Side-chain swaps in a minibinder against ribonuclease T2

How does a small protein cover a surface where aromatic rings lie among charged and polar groups? That was the problem posed by this site on ribonuclease T2, an RNA-cleaving enzyme, here from the Dikarya fungi. A binder had to pack against the rings while offering partners to the polar atoms it buried. All structures and binding changes described here were computed, and none was measured experimentally.

The target sequence was: MRSTLLAAIAAAVTTVHASTLYDISNENHTCVLDPAYLSCSASANPDNVDTCCVETFGGLVLLTQFWNVYADKEIPKNTWTLHGLWPDFCNGSYTQYCDLDRQYDPVPSPNTTNGLPNGTVVPPYTGPNIGTFLEPFGKHDLLAWMEKYWLAQFGPNADFWGHEFSKHATCYSTFDVPCYGPEYVQHQEVVDFFETTIGYYKKYPTWEWLAKHSILPSNSTGYSRVELENALAAEHGAVPYVGCSGPRYNETEAGKSENSTDSGRTVLSEVWYYMHVYGRPQGQRYVPVDQTTRSGCTNATGGVWYYTPTATDDHYDL

The starting binder, 65 residues long, was: MSEKEEFEERMSKFAEEKARLDPRDDFDFDELLKKYGLTPKEYEKVIADPELFHKFFMIYIGYFL

Each mutant was made from the best design so far, the baseline, and compared with it.

The first mutant carried P40E in helix 3, where the binder's proline rested against target Thr261. This swap was expected to raise affinity. Glu40 kept that contact and added a hydrogen bond to Thr261, while binder Glu44 gained one to the backbone of target Ser263. A flexible polar residue may have suited this loop better than proline. P40E entered the baseline.

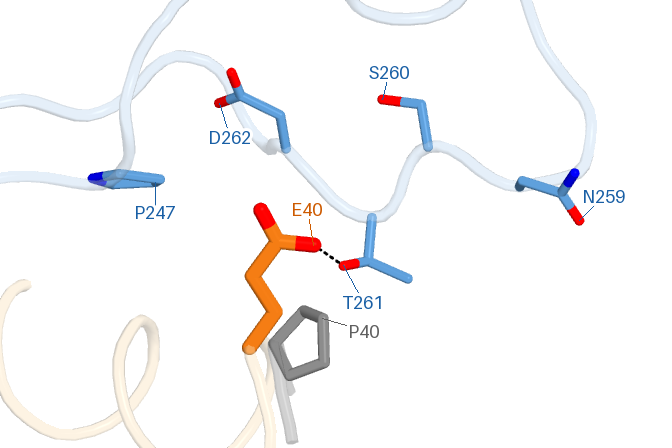
P40E near target Thr261 and Asp262, with the old side chain gray, the new one orange and target residues blue. In every panel, a dashed line is a polar contact in that particular model; the text counts only contacts that most of the models share.

Next came F27Y, at a binder loop position with no steady target contact. Carrying it, the binder was predicted to be weaker than the baseline. The tyrosine found no lasting partner either, and binder Glu44 lost its hydrogen bond to target Ser263. The local contacts did not explain why.

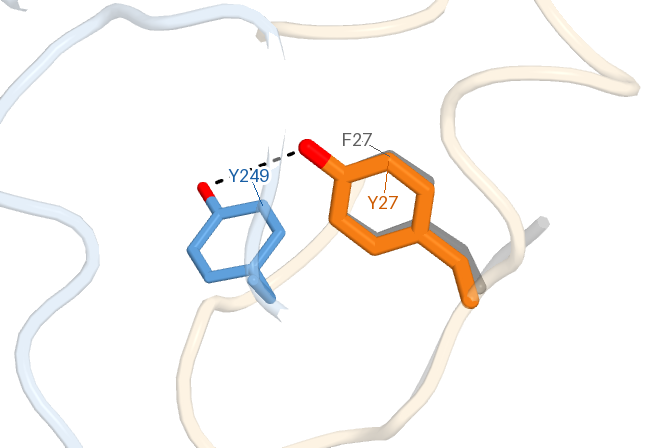
F27Y beside target Tyr249.

The binder was then changed by D22R/I61T. Its loop residue Asp22 had leaned on target Tyr94, and Ile61, in its tail, on target Val69, Ser269 and Glu270. What followed was a large predicted impairment. Thr61 added a hydrogen bond to target Ser245, but Arg22 made no steady contact, and binder Arg24 came away from target Trp86 and Trp272. Disturbing that loop may have been the cost, although neither swap was tested alone.

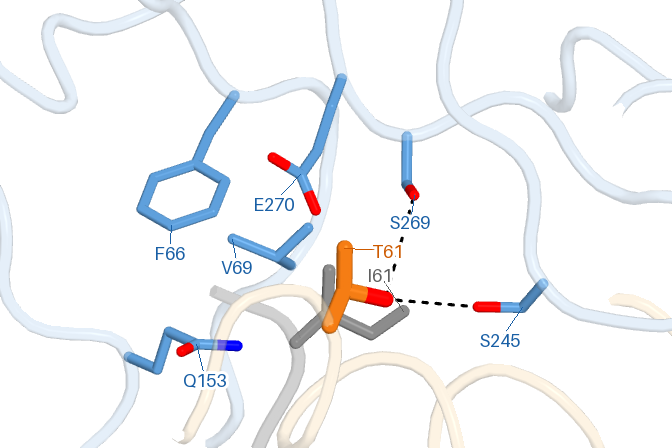
I61T among target Val69, Ser245, Ser269 and Glu270.

R24H/L65F replaced two binder residues that touched target Trp86. The loop's Arg24 also formed a salt bridge with target Asp88, and the terminal Leu65 hydrogen-bonded through its backbone to target His163 and His168. The pair was expected to lower affinity. His24 bonded to target Tyr241 and Phe65 lay against target Trp86, Tyr94 and Trp272, which perhaps could not repay the lost salt bridge.

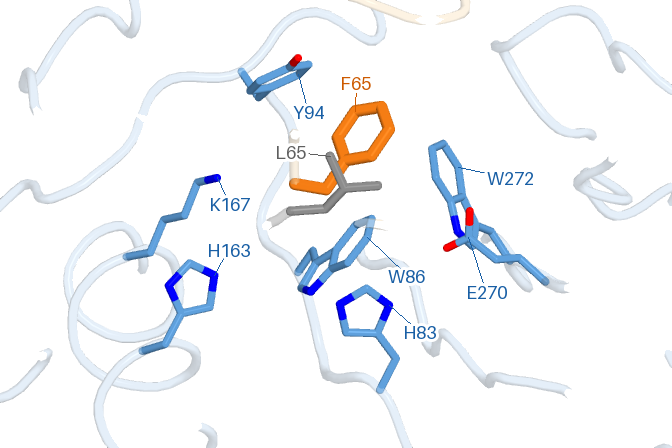
L65F among target Trp86, Tyr94 and Trp272.

In R20Y/R24I/Y43L/Y63V, Arg24 changed along with Arg20, hydrogen-bonded to target Ser109, Tyr43, bonded to the backbone of target Gly246, and Tyr63, set against target Phe154 and Phe160. This mutant was predicted to be far weaker than the baseline. It could not be placed reliably on the target, possibly because several polar anchors went at once.

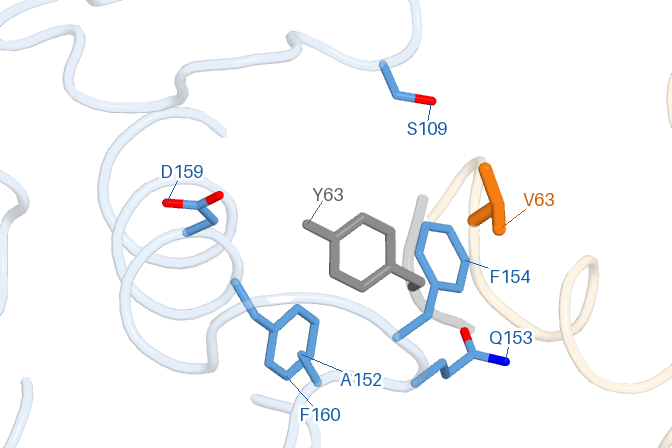
Y63V near target Gln153, Phe154 and Phe160.

Another mutant, R24F/H54W, put aromatic rings in place of the salt-bridging arginine and of His54 in helix 4, which bonded to the backbone of target Tyr70 and touched target Tyr316. Modelled binding was severely impaired. No trustworthy arrangement emerged, so lost charge and added bulk both remained possible causes.

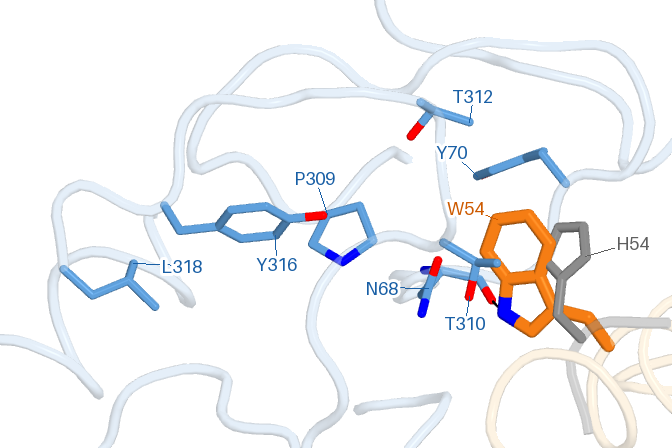
H54W near target Asn68, Tyr70 and Tyr316.

F53Y/Y63M altered helix 4, where Phe53 lay on target Ser245 and Val267, and the tail, where Tyr63 met target Ala152, Gln153, Phe154 and Phe160. These swaps were expected to raise affinity. Tyr53 kept its packing, hydrogen-bonded to Ser245 and reached target Tyr307, while Met63 retained the old neighbours. The added hydroxyl plausibly helped by satisfying a polar group, though methionine's flexibility may also have contributed. Both were carried forward.

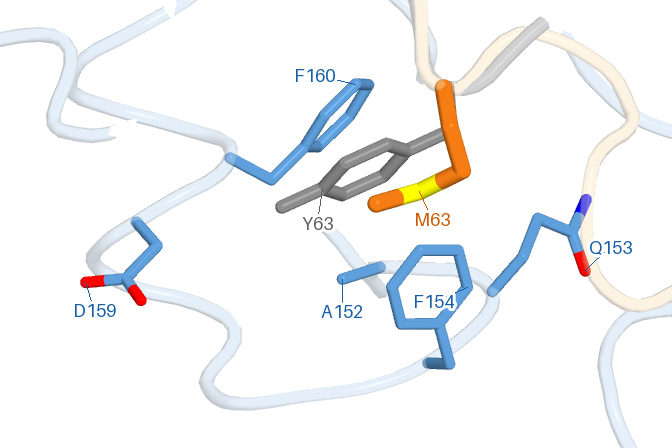
Y63M among target Ala152, Gln153, Phe154 and Phe160.

K4Q/F27K changed a helix 1 residue and a loop residue, neither in steady contact with the target. With these swaps the binder was predicted to be much weaker than the new baseline. Lys27 only grazed target Arg248, and binder Arg20 lost its bond to target Ser109. Placing a positive charge near arginine, or removing a ring that supported the binder's fold, might have been responsible.

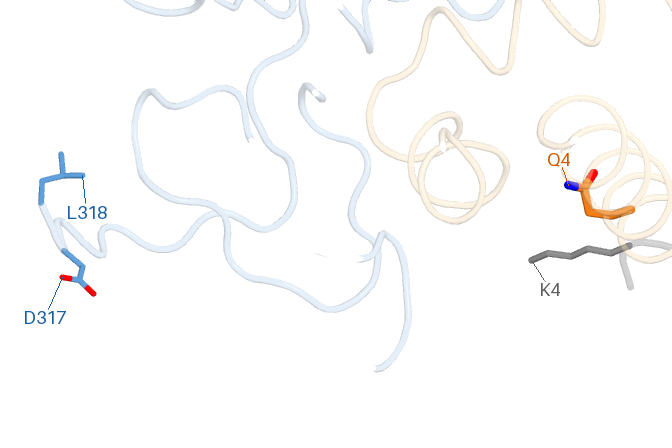
K4Q with target Asp317 and Leu318.

The next change was F7W/G62Y. Phe7 in helix 1 had no regular target partner, whereas the backbone of Gly62 in the tail bonded to target His83. The computed consequence was a large loss of binding. Trp7 stayed out of contact, and Tyr62 pressed against target Phe66, Ser269 and Glu270 without the His83 bond. The tail may have needed glycine's small size or backbone freedom.

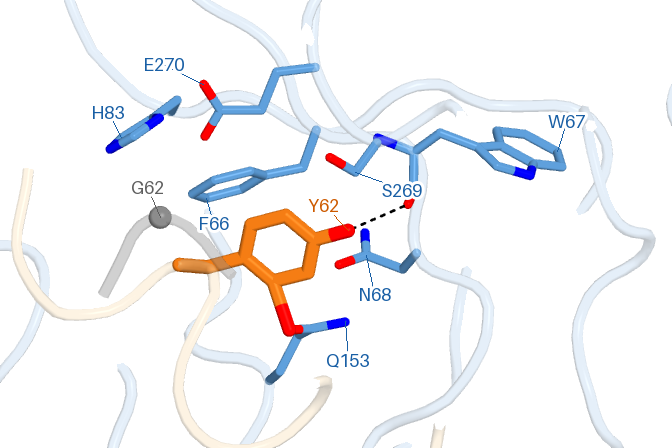
G62Y among target Phe66, His83, Ser269 and Glu270.

K4H/A48M/D49R/E51Q fell mostly around the turn between helices 3 and 4. Binder Ala48 had rested on target Arg265 and binder Asp49 had brushed target Tyr307, while the other two lacked steady contacts. The combination was expected to lower affinity sharply. Its position on the target was uncertain, leaving crowding or repulsion near Arg265 as guesses.

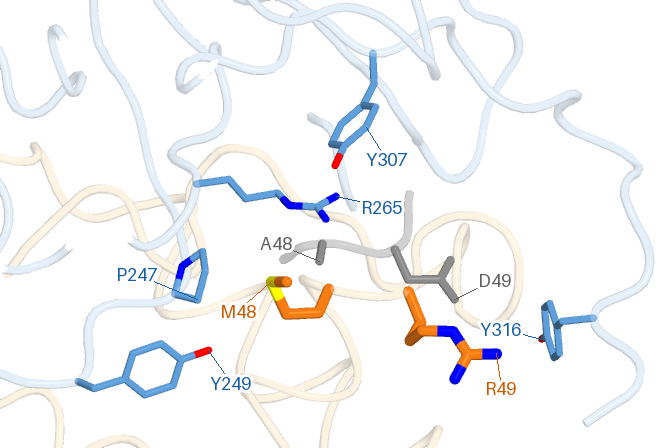
A48M/D49R near target Arg265 and Tyr307.

R20F/A48W/Y53Q/M63H replaced residues that touched target Ser109, Arg265, Ser245 and Phe160, respectively. Carrying these, the binder was predicted to bind far more weakly than the baseline. No dependable complex was obtained, and the loss could not be traced to any single swap.

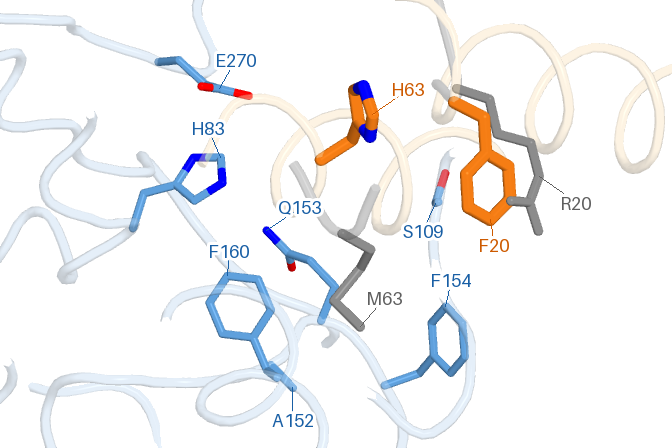
M63H/R20F, laid onto the baseline's pose, near target Ser109, Phe154 and Phe160.

Helices 3 and 4 then received E44L/F56Y/M58L/I59D. Glu44 had bonded to target Ser263, Phe56 had no stable partner, Met58 lay on target Asn68 and Val69, and Ile59 on target Tyr70 and Phe154. A steep decline in predicted binding followed. Leu44 touched Ser263 without the hydrogen bond, Leu58 kept only Val69, and Asp59 left both rings, merely skimming target Ala71. A carboxylate was probably ill suited to that aromatic patch, though the other losses could have mattered too.

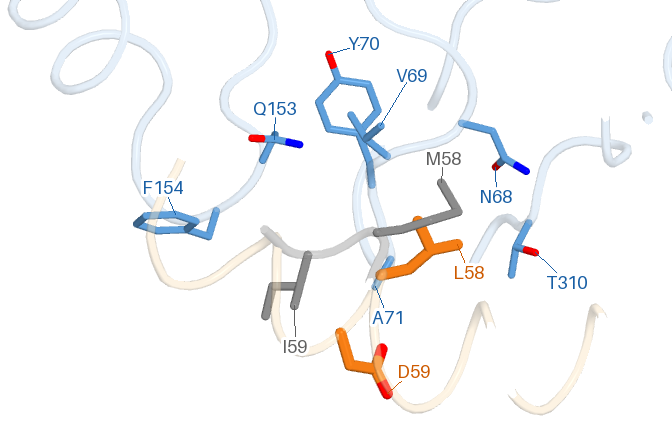
M58L/I59D near target Val69, Tyr70 and Phe154.

I47W/L65Q involved Ile47 of helix 3, which touched target Arg265 and made a backbone bond to target Tyr307, and Leu65, which sat against target Trp86 and Trp272. The swaps were expected to reduce affinity greatly. No reliable binding geometry resulted. Tryptophan may have been too bulky, or glutamine too polar for the target's rings.

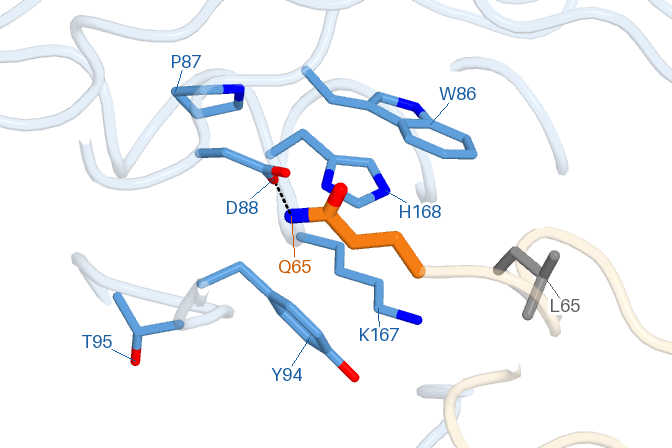
L65Q near target Trp86, Tyr94 and His168.

E40R reversed the charge of binder Glu40, which by now only brushed target Thr261. This mutant was predicted to bind about as well as the baseline, and was not kept. Arg40 packed against Thr261 and formed a salt bridge with target Asp262, while binder Met63 slipped off target Phe160. The position apparently tolerated either charge, and a new salt bridge alone brought no clear gain.

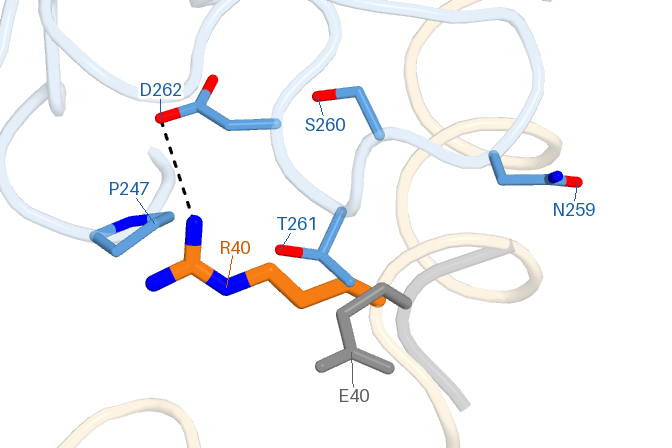
E40R beside target Thr261 and Asp262.

The same swap appeared in E8D/R24K/E40R/E44P. Binder Glu8 and Glu40 had grazed target Leu318 and Thr261, Arg24 paired with target Asp88, and Glu44 bonded to target Ser263. The predicted result was a major impairment, with no convincing placement on the target. Proline may have distorted helix 3, and lysine, despite its charge, lacked arginine's flat group for lying against rings.

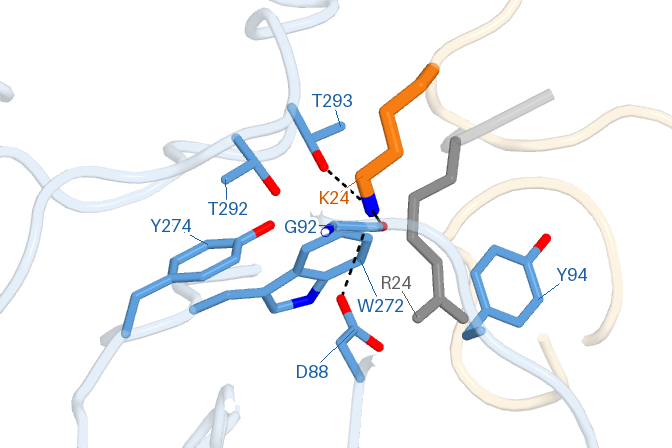
R24K among target Asp88, Tyr94 and Trp272.

In K18E/F27Y/E40R/I59Q, binder Lys18 had lightly touched target Ser245 and Gly246, Phe27 had no steady partner, Glu40 grazed target Thr261, and Ile59 rested on target Tyr70 and Phe154. Together the swaps were expected to raise affinity, and all were kept. Tyr27 packed against and hydrogen-bonded to target Arg248, Arg40 paired with target Asp262, Gln59 retained Phe154, and Glu18 just reached Gly246. Since F27Y alone had been unfavorable in an earlier baseline and E40R alone neutral, the gain presumably came from the combination or from the other swaps.

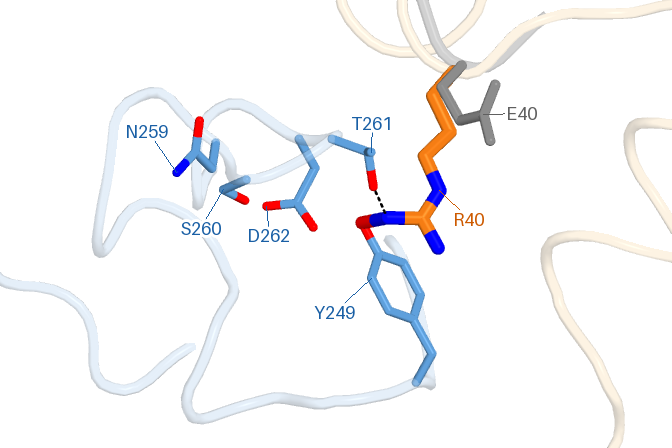
E40R with target Tyr249, Thr261 and Asp262.

That mutant was the best design overall. It differed from the start by K18E/F27Y/P40R/F53Y/I59Q/Y63M and was predicted to bind far better.

Its sequence was: MSEKEEFEERMSKFAEEEARLDPRDDYDFDELLKKYGLTRKEYEKVIADPELYHKFFMQYIGMFL

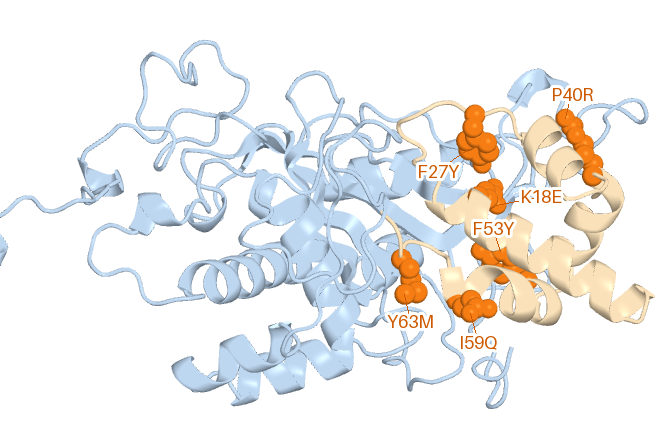
The final complex, with the target pale blue, the binder pale orange and side chains that differ from the start as orange spheres.

What, then, did this target want? The predictions favored keeping binder Arg24, paired with target Asp88 amid Trp86, Tyr94 and Trp272. Every mutant lacking it fared worse, though each carried other swaps too. In the binder's tail they favored glycine at 62 and hydrophobic side chains at 63 and 65, with backbone atoms bonding to the target's histidines. Along the helices they favored retaining Tyr43, Glu44, Ile47, a small residue at 48 and Met58, with tyrosine at 53 and a long polar side chain of either charge at 40. Tyr27 and Gln59 were favored only as part of a combination.

The predictions argued against bulk at binder positions 48 and 62, aspartate at 59, proline within helix 3 and disruption of the loop around Arg24, all cautions inferred from mutants with several swaps.